Substitutions in a minibinder against an Alcaligenaceae DUF1007 protein

The target was a DUF1007 family protein from Alcaligenaceae, or possibly one domain of it: MQGVLQRVQNWGKWLSACLRRKGLMCVVLSMLPFTVQSHPHVWIYVETSFLMSADGYVTAIEQHWNYDNLLTDVLLDDLMREASGEALDLEAWAQETLNKLEPLNYFLRVQSGETILALGDVVQFSGDLRDDELHLRFTVLLQQPIKMATSDLQLAVFDPSFYIEIQQHPEIPPRIQGDSALECAVRLQYPEPTTEDFLKAAAIDSGLEVGPQFGALFAETVHVHCE

The starting binder was: EIEEIFETYIEAFEEAAEIFTDILESGDASDDDFIELFEIAMDPYKEFRKAVDKIIDSNDSSYYEAHEYLKQFRHSLFAFASLFKKFKKKRR

The predicted pose of the binder on its target:
Amino acid sequence: MQGVLQRVQNWGKWLSACLRRKGLMCVVLSMLPFTVQSHPHVWIYVETSFLMSADGYVTAIEQHWNYDNLLTDVLLDDLMREASGEALDLEAWAQETLNKLEPLNYFLRVQSGETILALGDVVQFSGDLRDDELHLRFTVLLQQPIKMATSDLQLAVFDPSFYIEIQQHPEIPPRIQGDSALECAVRLQYPEPTTEDFLKAAAIDSGLEVGPQFGALFAETVHVHCE
Amino acid sequence: EIEEIFETYIEAFEEAAEIFTDILESGDASDDDFIELFEIAMDPYKEFRKAVDKIIDSNDSSYYEAHEYLKQFRHSLFAFASLFKKFKKKRR
């Protein structure tokens, strides 16, 4: 106990007064004065389903992406300009979005052990606008179904450039869809970024070039294990 | 119990961040000073993560609540990192 707080408390005696605050937003956020430099982290919440066959194979991954309101506003401005007063075509938006995501592996990294698993076709998709936020749904096949009785499965969903922060939905955990005889567990592993990682992320707006997988350092990893 | 643990460590972070912001505004900090200050500000976050990991290892039903608080803490760290960049830029 004492060693845990001692480094923080070396700054003086007034720390005790601050420990009594409840329900307050982070002071750092309230101390961000009107910076016009905004690389605001825009967010996507992801709901993930692993589609499992009766024979115990994961065959596909289903994704539901909920874009935050800031990212939605930017994208809607573009869509309304392109629509030129006509109704929004959200199916066309979803198709175009998936076309742009395909060379980026749809922001998915799927692994079994050390082996990265290739994705196949998107077999189902939709776009929707709900509560002033864009929603993208898609189901993508694994190129080769994976037998879960003998393999572990890992999924990370991230923007490699870390312009968009992508997170698993805080209230709708990753899950398996489909019945099999296997007993499966799904676990979420949180990222462990370093001080250097946080400082590099803050420097991206200033033109710092980061590695092609920089976003992975901040990605949550979904683990699926069956027996 | 995760909310109380979060409140304890986020308040410790906020305290450190306020003090470090004053130091950064003084203009006397070197680049190494900035990194050291952020490393110290990371300590509450690291300790919160350890506390959450212990709860998850015991199969506490608070597992998904912890996810939301970890996110909030990371966002506060990103906000502080952005301040660091702002003050480094001003020194030039």

All structures and effects described here came from computation, and none was measured by experiment.

Design 1. Changing binder Glu15 to Val, Lys71 to Arg and Leu77 to Tyr was predicted to be harmful. Glu15 had rested against target Trp14 and Cys18, Lys71 had hydrogen-bonded to target Tyr45, and Leu77 had touched target Phe198. The variant could not be placed reliably, so the loss could not be traced to one site. The starting binder remained the parent sequence.

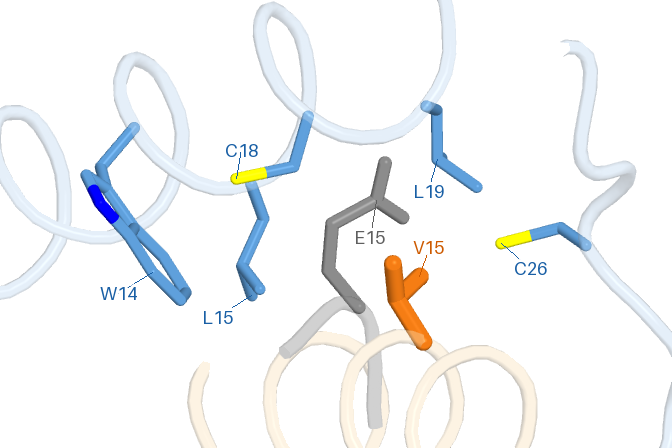
Glu15 to Val near target Trp14 and Cys18, with the old side chain gray, the new one orange and target residues blue. Each close-up shows one of several predicted models, with close polar atoms joined by dashes; some don't hold up in repeat predictions, and the text doesn't count them.

Design 2. Glu18 to Gln, Ala79 to Gly and Lys85 to Arg were predicted to be harmless, with no gain worth keeping. In helix 3, position 85 traded a salt bridge with target Asp205 for hydrogen bonds to target Ser206 and the Ala202 backbone, perhaps an even exchange. The other two positions made little contact.

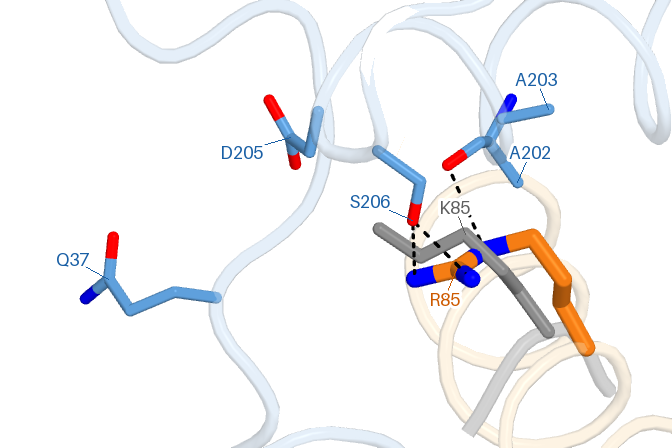
Lys85 to Arg beside target Ala202, Asp205 and Ser206.

Design 3. With Phe13 to Leu, Phe38 to His and Phe78 to Thr, predicted binding was much weaker, and no dependable complex emerged. Phe13 had no lasting target contact, but Phe38 in helix 2 had lain against target Thr195, Phe198 and Leu199, and Phe78 in helix 3 against target Phe162, Phe198 and Phe218. Placing two polar side chains on this largely hydrophobic surface was a plausible cause.

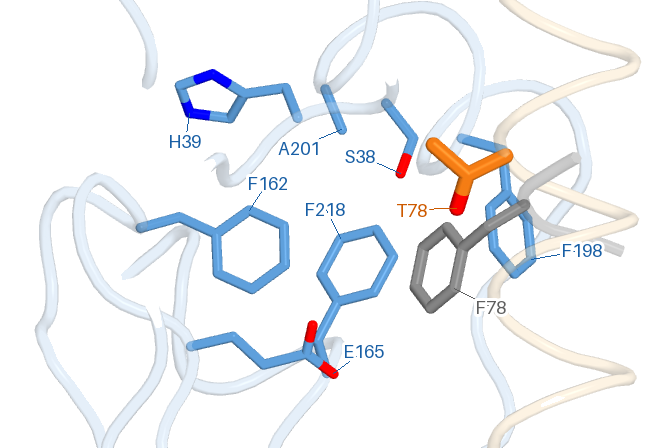
Phe78 to Thr among target Phe162, Phe198 and Phe218.

Design 4. Tyr64 to Thr, Lys86 to Arg and Lys89 to Glu, all in helix 3, made predicted binding much stronger. Tyr64 had leaned on target Pro173, whereas the smaller Thr met target Pro170 and hydrogen-bonded to its backbone. Neither lysine had held a steady contact, but Arg86 bonded to the backbone of target Thr35 and Glu89 to target Ser206. The binder shifted, and new polar anchors at both ends of the helix may have shared the credit. This became the parent sequence.

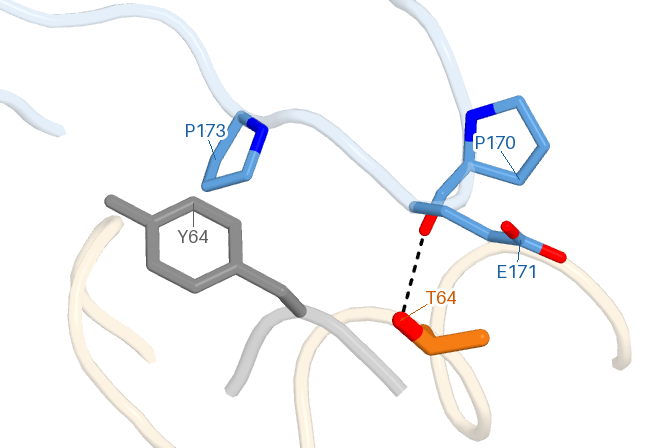
Tyr64 to Thr beside target Pro170, Glu171 and Pro173.

Design 5. Predicted binding was weaker after His67 to Trp, Glu68 to Lys and Arg86 to Glu. Trp67 kept the hydrogen bond to the target Gln168 backbone and touched more residues, but Lys68 only grazed target Pro170, and Glu86 lost the bond to target Thr35. Binder Tyr63 and Thr64 also lost their hydrogen bonds to the backbones of target His169 and Pro170. The added bulk apparently did not compensate for the lost anchors.

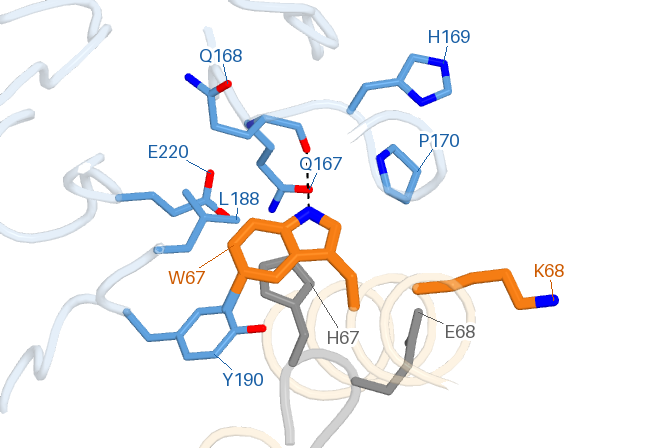
His67 to Trp and Glu68 to Lys near target Gln168, Pro170 and Tyr190.

Design 6. Glu11 to Gly, Ser58 to Glu and Phe84 to Leu left predicted binding about the same and were not retained. Positions 11 and 58 had no steady target contact before or after. Leu84 only brushed target Leu199, where Phe had packed, suggesting that the ring was dispensable.

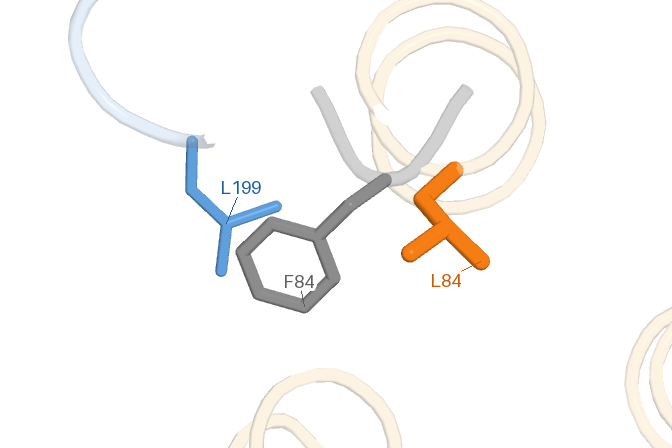
Phe84 to Leu next to target Leu199.

Design 7. The combination of Tyr63 to Trp, Phe78 to Leu and Ala79 to Lys was predicted to be very harmful. Trp63 lost the hydrogen bond to the target His169 backbone and the contact with target Pro170. Leu78 kept only target Phe198 out of a largely aromatic pocket, while Lys79 settled against target Ser38. Binder His75 also lost its bond to target Glu165, so the damage had several possible sources.

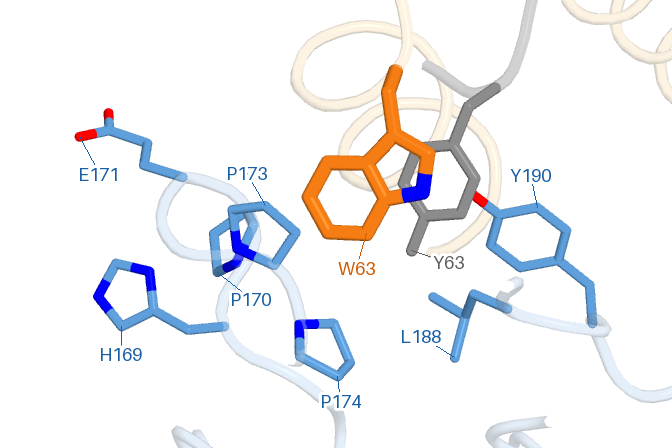
Tyr63 to Trp near target His169, Pro170, Pro173 and Leu188.

Design 8. Ile19 to Leu and Phe20 to Met, in helix 1, were predicted to be helpful and entered the parent sequence. Neither old residue had a steady target contact in the parent. Leu19 gained a hydrophobic one with target Val8, while Met20 made none. The binder also moved and lost contacts along helix 3, so the contacts explained the gain only in part.

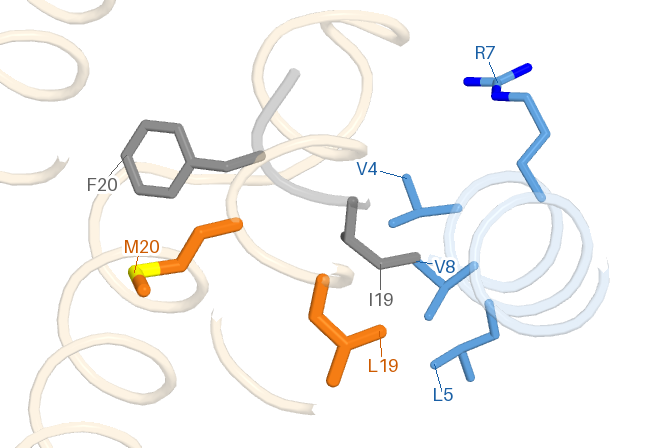
Ile19 to Leu and Phe20 to Met near target Val4, Leu5 and Val8.

Design 9. Phe6 to Ile, Glu14 to Met and Leu83 to Pro weakened predicted binding. Position 6 lost target Leu24, position 14 moved from target Val27 to Trp11 and Met31, and position 83 from target Val36 to Phe34. Proline lacks the backbone NH that a helix needs and may have distorted helix 3, where neighboring Ser82 and Lys85 both lost contacts.

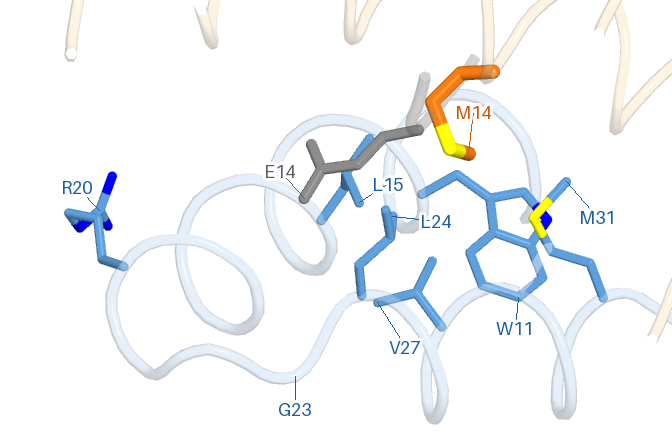
Glu14 to Met near target Trp11, Val27 and Met31.

Design 10. Glu11 to Gln, Arg86 to Val and Glu89 to His were predicted to be harmful. Position 11 stayed marginal. Val86 gave up Arg's light contact with the target Thr35–Gln37 loop, and His89 lost the hydrogen bond to target Ser206. As in design 5, the polar contacts at this end of helix 3 appeared worth keeping.

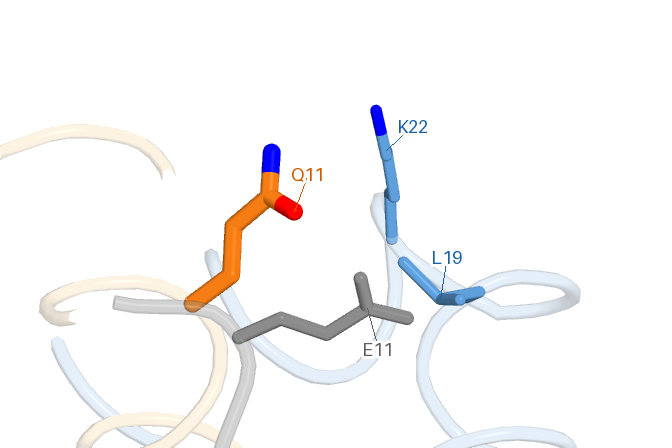
Glu11 to Gln near target Leu19 and Lys22, with the old binder laid onto the new pose.

Design 11. Predicted binding was essentially unchanged by Ile10 to Tyr, Asp57 to Glu and Lys71 to Ser, and the parent sequence stood. Tyr10 made no steady contact, and Glu57 lost a salt bridge with target Arg187. Ser71 replaced packing against target Tyr45 and Gln167 with a hydrogen bond to Gln167. Binder Arg74 also bonded to target Gln167 while losing its salt bridge with Glu220, so gains and losses may have cancelled.

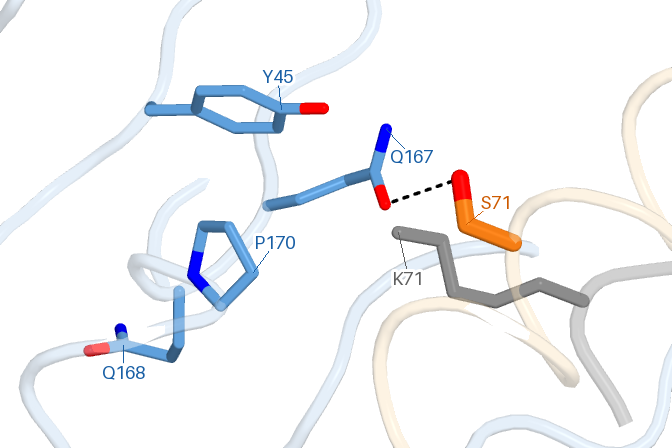
Lys71 to Ser beside target Tyr45 and Gln167.

Design 12. Met42 to Leu, Arg49 to Lys and Lys85 to Ile gave stronger predicted binding. Leu42 kept target Thr194 but lost Phe198. Lys49, also in helix 2, lay along target Tyr190, Pro191 and Glu192 and formed a salt bridge with Glu192 that Arg had lacked in the parent. Ile85 kept the contact with target Ala202, a nonpolar partner suited to it. Either may have helped, and all three substitutions were carried forward.

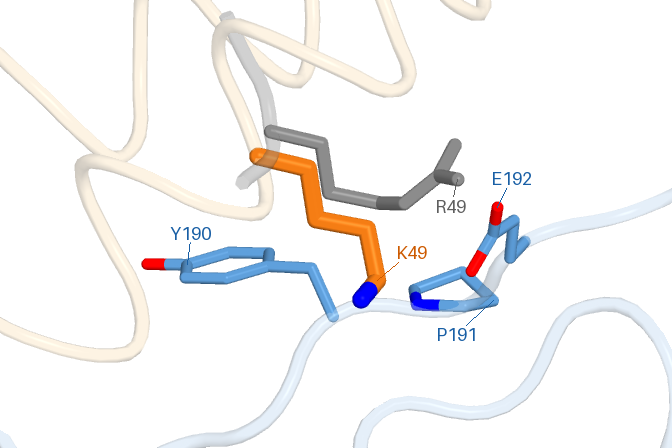
Arg49 to Lys beside target Tyr190, Pro191 and Glu192.

Design 13. Ile35 to Leu, Glu68 to Ala and Phe80 to Trp proved harmful in the prediction. Leu35 packed more closely against target Leu199, but Ala68 lost a light touch on target Pro170, and Trp80 lost Phe's contacts with target Val28 and Leu32. The larger ring may have fitted that hydrophobic site poorly.

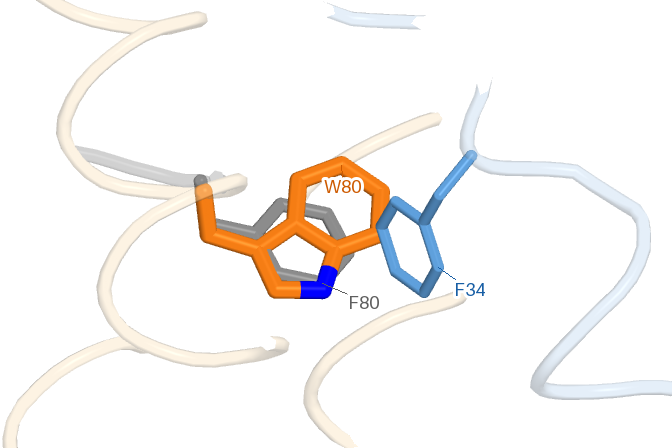
Phe80 to Trp near target Phe34, with the old binder laid onto the new pose.

Design 14. After Thr8 to Tyr, Lys46 to Leu and Asp53 to Glu, predicted binding was stronger. Position 8 remained out of steady contact, and Leu46 lay against target Glu192 as Lys had. Asp53 had only skimmed the target, whereas Glu, one carbon longer, reached Gln189 and hydrogen-bonded to the Tyr190 backbone. That reach was the most visible explanation, though it was not tested alone. This became the parent sequence.

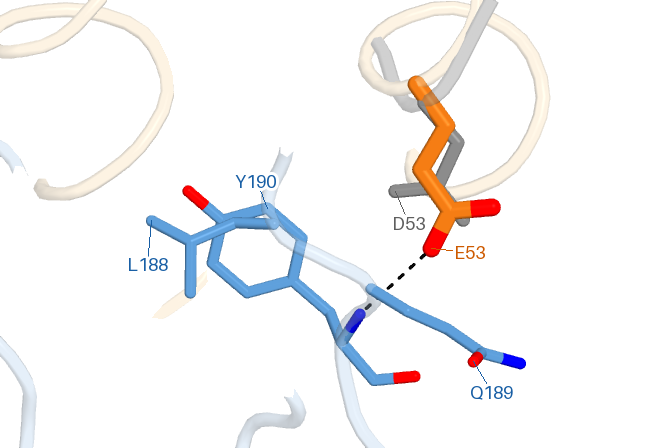
Asp53 to Glu beside target Leu188, Gln189 and Tyr190, with the old binder laid onto the new pose.

Design 15. Arg74 to Gln, Ala79 to Glu and Phe84 to Ile were together predicted to be harmful. Neutral Gln74 lost the salt bridge with target Glu220 and most of the contact with Pro191. Glu79 gained a hydrogen bond to target Trp11, and Ile84 kept target Leu199. Losing Arg was the likeliest cause, even though binder Lys71 took over the pairing with target Glu220.

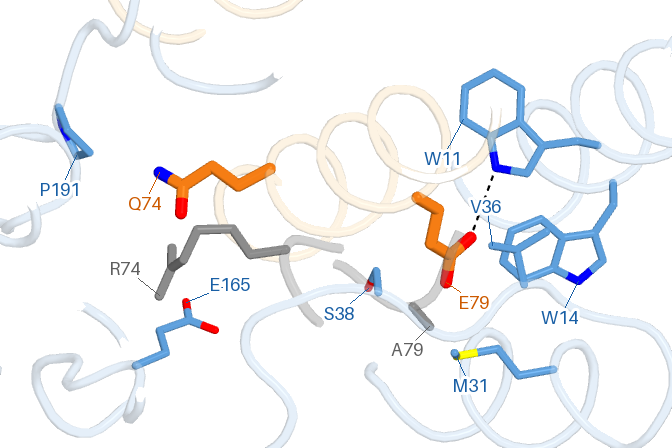
Arg74 to Gln and Ala79 to Glu, with target Trp11, Ser38, Glu165 and Pro191.

Design 16. Phe78 to Met and Ala79 to Glu were predicted to be harmless but were not adopted. Flexible, hydrophobic Met kept target Phe198 and Phe218 and exchanged Pro40 and Phe162 for Ser38, Ala201 and Ala202. Glu79 again reached target Trp11, and its tolerance here supported suspecting position 74 in design 15.

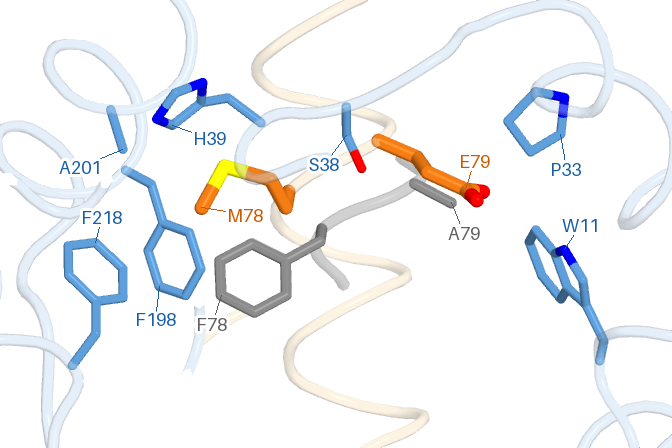
Phe78 to Met and Ala79 to Glu, with target Trp11, Ser38, Phe198 and Phe218.

Design 17. Ala12 to Tyr and Phe78 to Leu made no appreciable difference to predicted binding, and the parent sequence was kept. Position 12 had no steady contact, and Leu78 again retained only target Phe198. The contacts did not explain this tolerance. It suggested that the loss in design 7 involved Trp63 or Lys79, although the parent had changed since then.

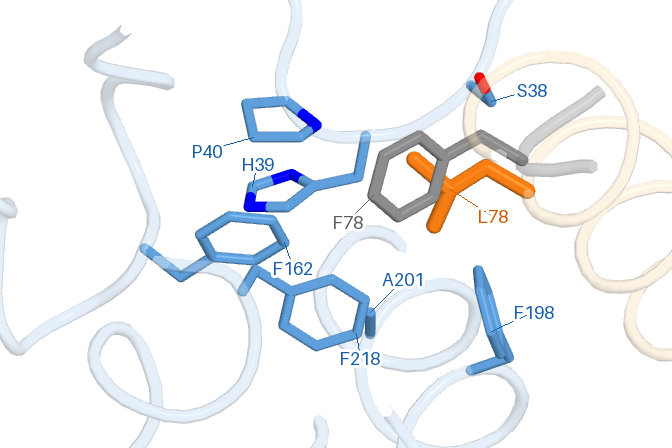
Phe78 to Leu among target Pro40, Phe162, Phe198 and Phe218.

Design 18. Predicted binding became far weaker with Glu39 to Tyr, Tyr45 to Leu and Thr64 to Trp, and the binder had no reliable placement. Glu39 had touched target Thr195, while binder Tyr45 and Thr64 had hydrogen-bonded to the backbones of target Pro191 and Pro170. Removing both hydroxyl groups and adding bulk at 39 and 64 probably disrupted the fit.

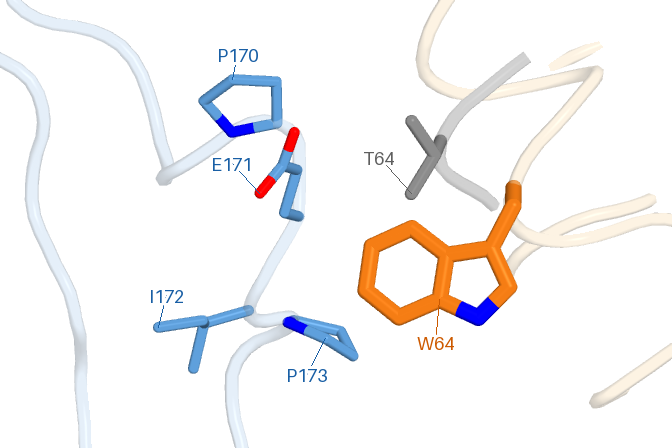
Thr64 to Trp near target Pro170 and Pro173, with the variant laid onto the earlier design's pose.

The best sequence overall was design 14, which also carried the substitutions of designs 4, 8 and 12. Its interface was modelled with confidence, and its predicted binding was much stronger than at the start: EIEEIFEYYIEAFEEAAELMTDILESGDASDDDFIELFEIALDPYLEFKKAVEKIIDSNDSSYTEAHEYLKQFRHSLFAFASLFIRFKEKRR

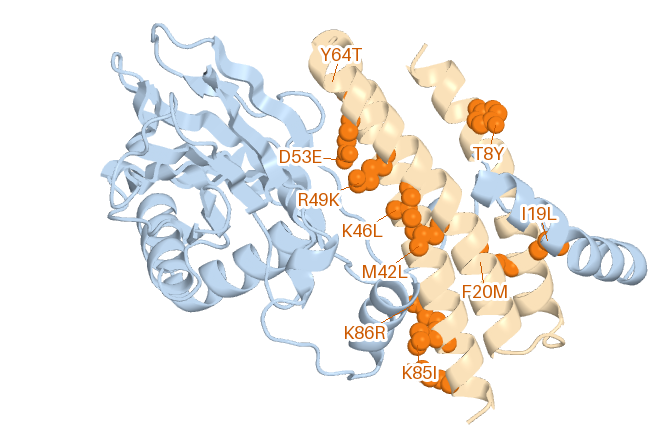
The final complex, with the target pale blue, the binder pale orange and side chains that differ from the start as orange spheres.

The predictions favored an interface carried by binder helices 2 and 3. Around target Phe198 and Leu199, they favored hydrophobic side chains: Phe38, Leu77, Phe78 and Phe84, with Met or Leu tolerated at 78 and Leu at 84. Ile85 suited target Ala202.

Along the target's strands and loops, they favored polar groups of the right reach. Binder Tyr45, Glu53, Tyr63, Thr64 and His67 bonded to the target backbone, Lys49 and Arg74 paired with target Glu192 and Glu220, and Arg86 and Glu89 anchored the end of helix 3.

The predictions disfavored sets that put polar residues at both 38 and 78, Trp at 63, 64, 67 or 80, or Pro at 83, and those that removed Arg74 or Arg86. Because substitutions always came in groups, each of these preferences remained an inference.